The target is a GCN5-related N-acetyltransferase from Acinetobacter.

Target sequence: MRLYYEPLTVEHADLIYSYTLDDDLYRFIPDVKYPEREGLRQRFRQLAKGSGTLEEVWVNWVVFDDTSQQQPIGTLQATIFPHKQTAYVGYIIFKDFWNKGYATQALKWLETYLNQQYAIYNIEAYVDQNNHASKRVLEKCYFKYSACDGSDAVFSKNHLNRLDHDY

Starting minibinder sequence: MSEQVRRTLERAARALMETGEDVEVVLDGETVTLPPDGAEELARYVEAYAADPDADEDFVQQLERLLKNLRRRAQGLPPLAYPAIA

Predicted starting complex, target first:
Amino acid sequence: MRLYYEPLTVEHADLIYSYTLDDDLYRFIPDVKYPEREGLRQRFRQLAKGSGTLEEVWVNWVVFDDTSQQQPIGTLQATIFPHKQTAYVGYIIFKDFWNKGYATQALKWLETYLNQQYAIYNIEAYVDQNNHASKRVLEKCYFKYSACDGSDAVFSKNHLNRLDHDY
Amino acid sequence: MSEQVRRTLERAARALMETGEDVEVVLDGETVTLPPDGAEELARYVEAYAADPDADEDFVQQLERLLKNLRRRAQGLPPLAYPAIA
Repeated sequence: MRLYYEPLTVEHADLIYSYTLDDDLYRFIPDVKYPEREGLRQRFRQLAKGSGTLEEVWVNWVVFDDTSQQQPIGTLQATIFPHKQTAYVGYIIFKDFWNKGYATQALKWLETYLNQQYAIYNIEAYVDQNNHASKRVLEKCYFKYSACDGSDAVFSKNHLNRLDHDY
Repeated sequence: MSEQVRRTLERAARALMETGEDVEVVLDGETVTLPPDGAEELARYVEAYAADPDADEDFVQQLERLLKNLRRRAQGLPPLAYPAIA
């Protein structure tokens, strides 16, 4: 199985809008569906423009399960705090593509991206304690439960310990 | 009652995120009008309900997730990245 990752653009809102209308996508995350396409376009415009600061950086992709880039399967994102050398990771996998290993593969790709492009090795995820599917994804990616923050479990992974090396 | 309050608060939060217009919400029989930049004001209502010592644990947990998003919204930020269902 091979995935393709496109940096998120405003035009992607048009491509994926119909997939974003399923209420189940939002059950465990602090976001809402957009009842009109223009709302999603405005959100993607904000994300593509960026935060305007070096203190918080947003990276976002549309994920495809087709080398022709014709079948979007979800979105992939991180919120990066360079001054803390930490990123928070997230995704939405469209409902028809659940239970296919896509989130696990996408998250591993994102971890490598954060390591290589931002030198970020401390990676965290807030996940609703009842989101058992994504807890399993995080465990498969070797994240460890580290804390509780309200109804969220906090999972963390230090991808490369500076005291740990190949020798 | 707690379910009715939760639904009301969630609908208000979603309306603030989606519309950019005033949002009317009825809480405990009183109408509150939230301006488009009223995410911090709504967060204070959510926080008060979550602090009720008699509140059900699931209710409190749901409100705490809502509160996190409202606080970022009040700062003009998108929600943090979160894993959804997979």

All structures and changes in binding described here come from computation, not measurement.

The first step combines P78->F, Y82->V and P83->A in the binder's C-terminal tail. P78 rests on target L47 and W58. Y82 contacts target I29, P30 and Y126 and hydrogen-bonds to D152 and the Y91 backbone, while P83 lies against target G90, Y91 and A125. The combination is predicted to destabilize the complex greatly, leaving no reliable binding mode. Loss of the well-connected tyrosine may contribute, but its effect is not isolated.

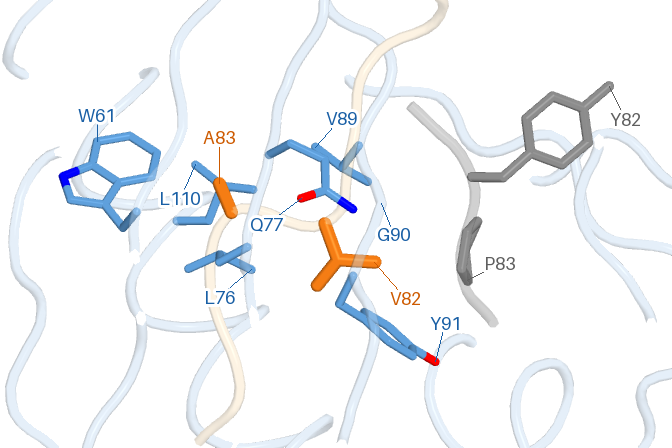
Y82->V and P83->A overlaid on the earlier pose, with old side chains in gray, new ones in orange and target residues, including V89, G90 and Y91, in blue. Each close-up shows one of several predicted models, with close polar atoms joined by dashes; the text follows the consensus of the predictions, so the two can differ.

In binder helix 3, R72->L replaces an arginine that forms a salt bridge with target E56. By the score, the variant is far inferior to the starting design. Its placement is uncertain, possibly because leucine cannot pair with the acid.

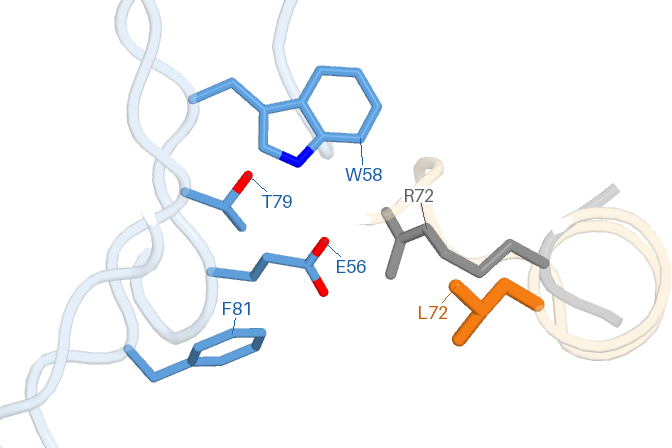
R72->L near target E56, W58, T79 and F81.

Next come Q61->P, A81->L and I85->Q. Q61, in helix 3, touches target S151; in the tail, A81 meets target Q77, A78 and V89, and I85 meets target R27, F28 and W98. Together the mutations are predicted to stabilize the complex, and this becomes the best design so far. P61 only grazes the target, L81 adds packing against target T79, and Q85 keeps the contacts with target F28 and W98. Binder R6 and R7 gain salt bridges to target D23, although binder E3 also approaches that acid and binder R72 loses its bridge. Fuller packing and the new charge pairs may explain the gain, but no single mutation can be credited.

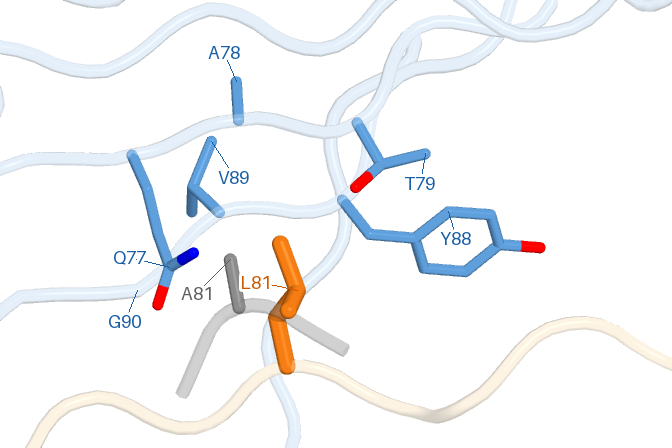
A81->L among target Q77, A78, T79 and V89.

E18->V changes a helix 1 glutamate that hydrogen-bonds to target Y34. A large destabilization is predicted relative to the best design so far. No dependable pose emerges; valine cannot make that side-chain bond and is less suited to a helix, and either could matter.

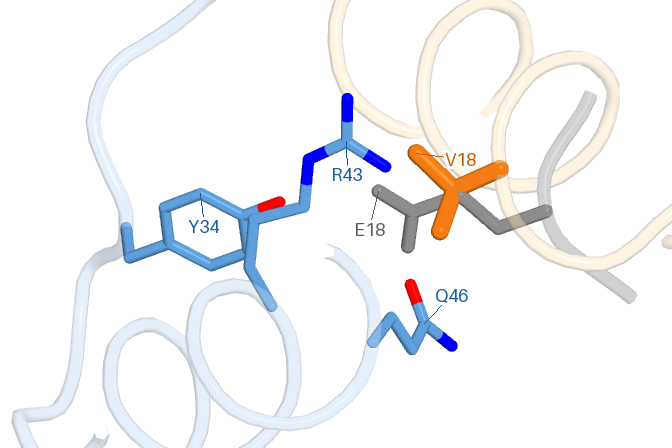
E18->V overlaid on the earlier pose, near target Y34, R43 and Q46.

The following step, Q62->R, alters a helix 3 residue that hydrogen-bonds to the backbone of target D31. The result is inferior by the score. The arginine instead bonds to the backbone of target Y26 and lies against Y26 and R27, while binder R6 and R7 lose their bridges to target D23. The longer, positive side chain may shift how the helices sit.

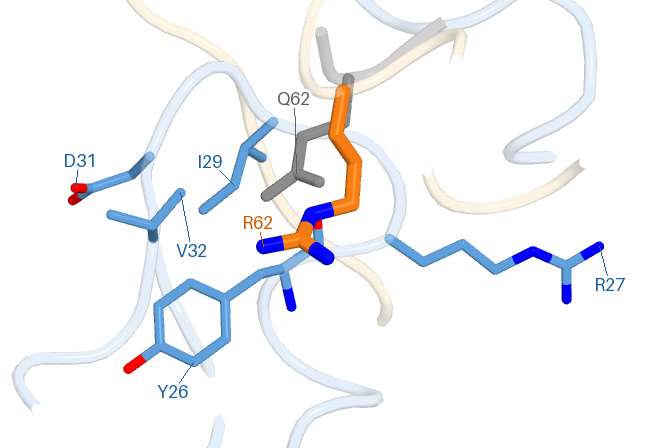
Q62->R beside target Y26, R27 and D31.

R14->E is then paired with P83->A. In helix 1, R14 forms a salt bridge with target D31 and hydrogen bonds with the V32 and K33 backbone; P83 contacts target Y91 and A125. The pair is predicted to destabilize the complex strongly, and the binder cannot be placed with confidence. Repulsion from target D31 and reduced tail packing are both plausible causes.

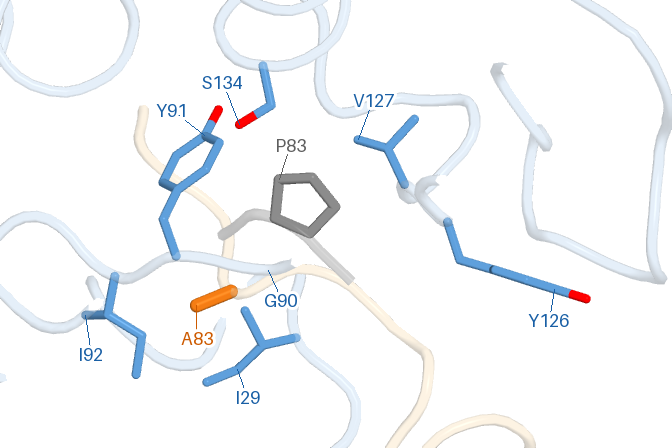
P83->A with target G90, Y91, Y126 and S134.

Another step joins N69->I, P78->V and Q85->V. Binder N69 lightly brushes target P30, P78 now rests on target F81, and Q85 lies against target F28 and W98. This variant scores as far inferior. With its pose unresolved, the contacts cannot say which of these nonpolar, branched side chains is responsible.

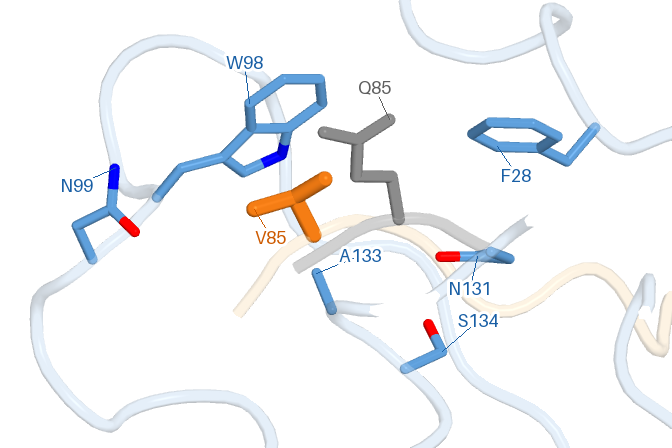
Q85->V near target F28, W98 and N99.

E10->Y and Q85->A change a helix 1 contact with target V32 and the tail contact with target F28 and W98. The prediction is a much less stable complex, with no well-defined arrangement. Added bulk at position 10 or lost packing at 85 could account for it.

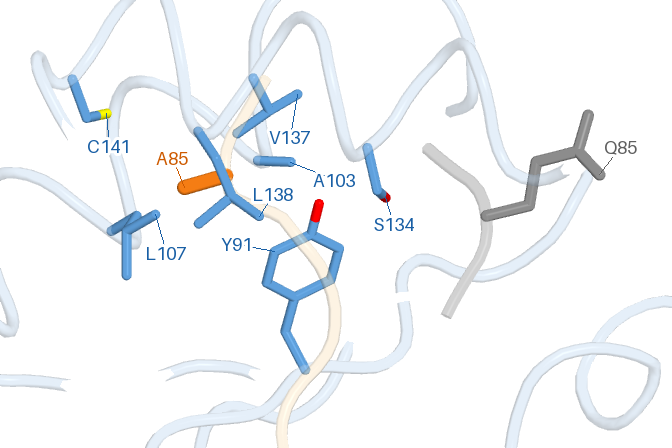
Q85->A overlaid on the earlier pose, with target Y91, A103, S134 and V137.

P83->N, made alone, replaces the proline that sits against target Y91 and A125 and bonds through its backbone to target N131. It is far inferior by the score and yields no trustworthy pose. A likely reason is that a polar amide gives up its water in a largely nonpolar pocket without finding suitable partners.

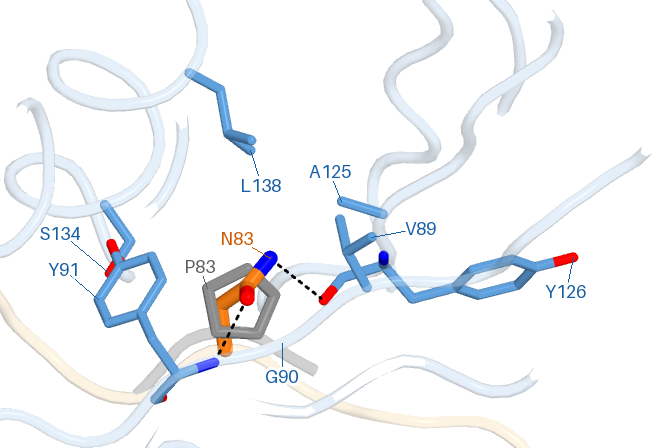
P83->N among target V89, Y91, A125 and L138.

K68->H substitutes the helix 3 lysine that bridges target D149 and D152. This mutation is predicted to destabilize the complex severely. The new contacts are uncertain, but histidine is shorter and mostly neutral, so it probably serves the acidic pair poorly.

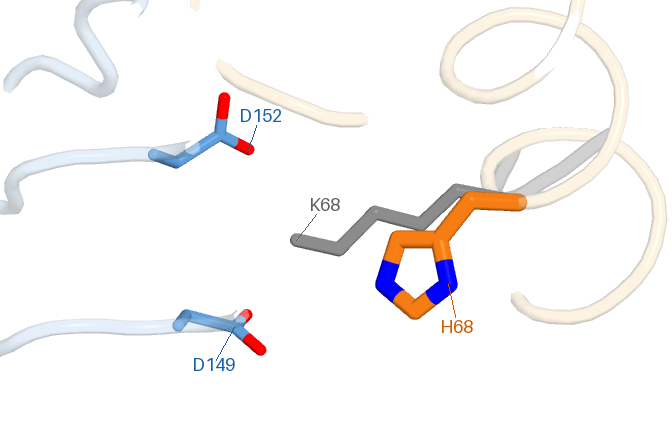
K68->H overlaid on the earlier pose, beside target D149 and D152.

The tail next receives P83->A, Q85->D and A86->Q. P83 contacts target Y91 and A125, Q85 contacts target F28 and W98, and A86 touches target Y91 while pairing backbones with N99. By the score the outcome is far inferior, and the binder finds no convincing position. Lost packing, a new charge or crowding at the terminus might each contribute.

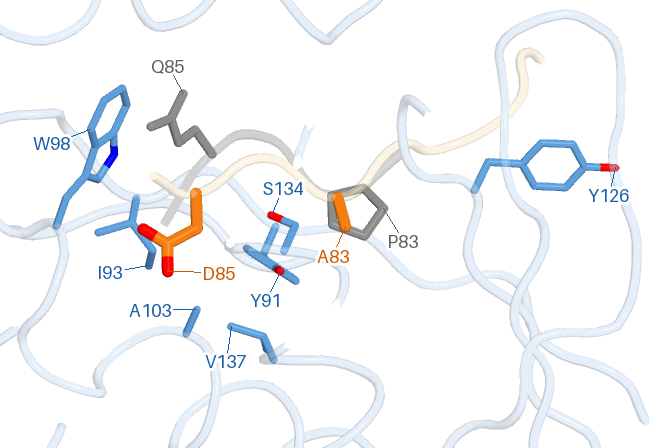
Q85->D and P83->A with target Y91, W98, Y126 and S134.

L81->Y and A86->D replace the leucine nestled against target Q77, A78, T79 and V89 and the alanine beside target Y91. They are predicted to destabilize the complex greatly. No reliable pose is available to separate the effect of a bulky ring from that of an extra negative charge.

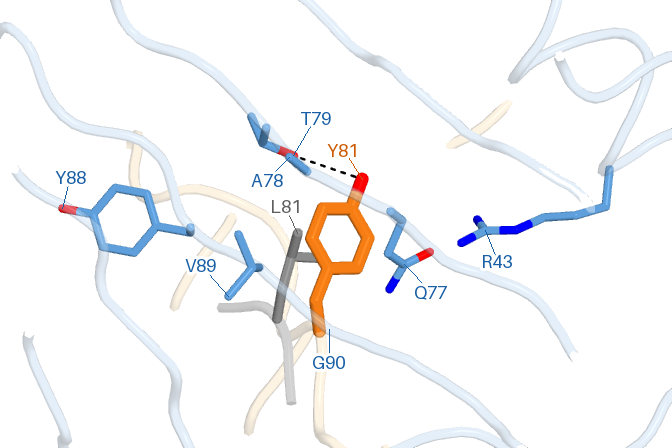
L81->Y near target Q77, A78, T79 and V89.

P83->L again changes the proline that contacts target Y91 and A125. The variant is superior by the score and becomes the best design so far. L83 keeps those contacts and the backbone bond to target N131, reaches target V89, G90, S134 and L138, and pairs backbones with target Y126. Leucine appears to fill the pocket better, and it has the backbone NH that proline lacks. Alanine and asparagine also offer that NH, which suggests that the larger nonpolar side chain is important.

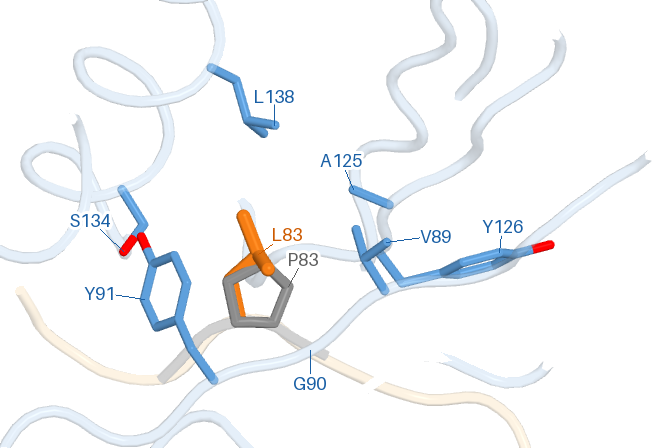
P83->L among target V89, Y91, A125, Y126 and L138.

L81->Y is now made alone, where the leucine contacts target Q77, A78, Y88 and V89. A large destabilization is predicted. The tyrosine touches only target T79, and binder D58 loses its salt bridge to target R27, as does binder R65 its bond to the target S151 backbone. The rigid ring is probably too large for the space that leucine occupies.

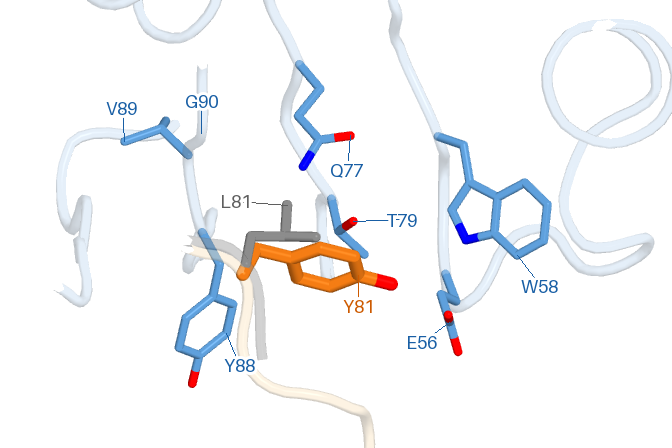
L81->Y with target Q77, T79, Y88 and V89.

T8->D and R11->E both fall in helix 1, where T8 has no consistent target contact and R11 leans on target P35. The pair is predicted to stabilize the complex and is kept. Neither new residue holds a lasting contact. Elsewhere, binder Q62 gains packing with target R27, L66 with target V32, and R65 bonds to the target F28 backbone, while binder R14 loses its bonds to the target backbone. The helices may settle differently, but contacts at the mutated sites do not explain the gain.

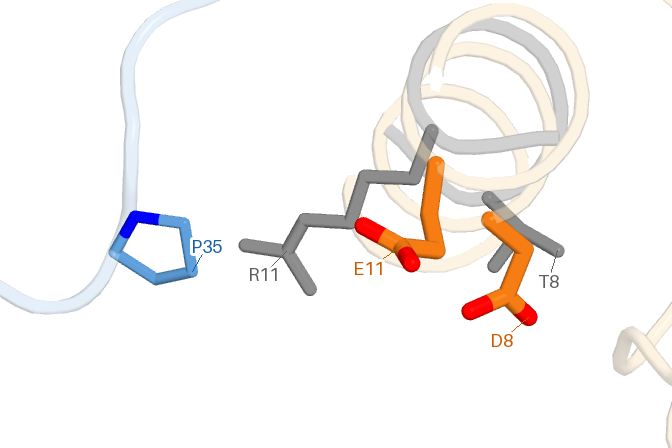
R11->E and T8->D, shown with target P35.

The best design overall carries T8->D, R11->E, Q61->P, A81->L, P83->L and I85->Q. It is far superior to the start by the score, and its interface is modelled with confidence.

Final sequence: MSEQVRRDLEEAARALMETGEDVEVVLDGETVTLPPDGAEELARYVEAYAADPDADEDFVPQLERLLKNLRRRAQGLPPLLYLAQA

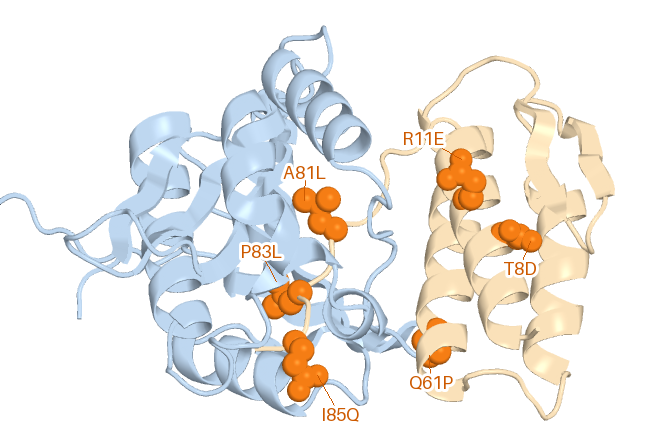
The whole final complex, with the target in pale blue, the binder in pale orange and side chains that differ from the start as orange spheres.

Against this target, the predictions favor a binder tail whose backbone hydrogen-bonds to target Y91, N99, Y126 and N131. Leucine at binder position 83, reaching target V89, A125 and L138, is the clearest preference. The favored tail also has leucine at 81, tyrosine at 82, alanines at 84 and 86, and glutamine at 85 against target F28 and W98, although most of these are not tested singly.

On the binder's helices, the predictions favor keeping the positive K68 opposite target D149 and D152, and the hydrogen-bonding E18 and Q62 beside target Y34 and D31. In the final model, binder R65 also pairs with target D128 and D152, R6 with target D23, and D58 with target R27, while binder R14 and L66 cover target V32. The changes predicted to be worth avoiding are a polar amide at 83, a bulky ring at 81, histidine at 68, valine at 18, arginine at 62 and, at least in the starting design, leucine at 72.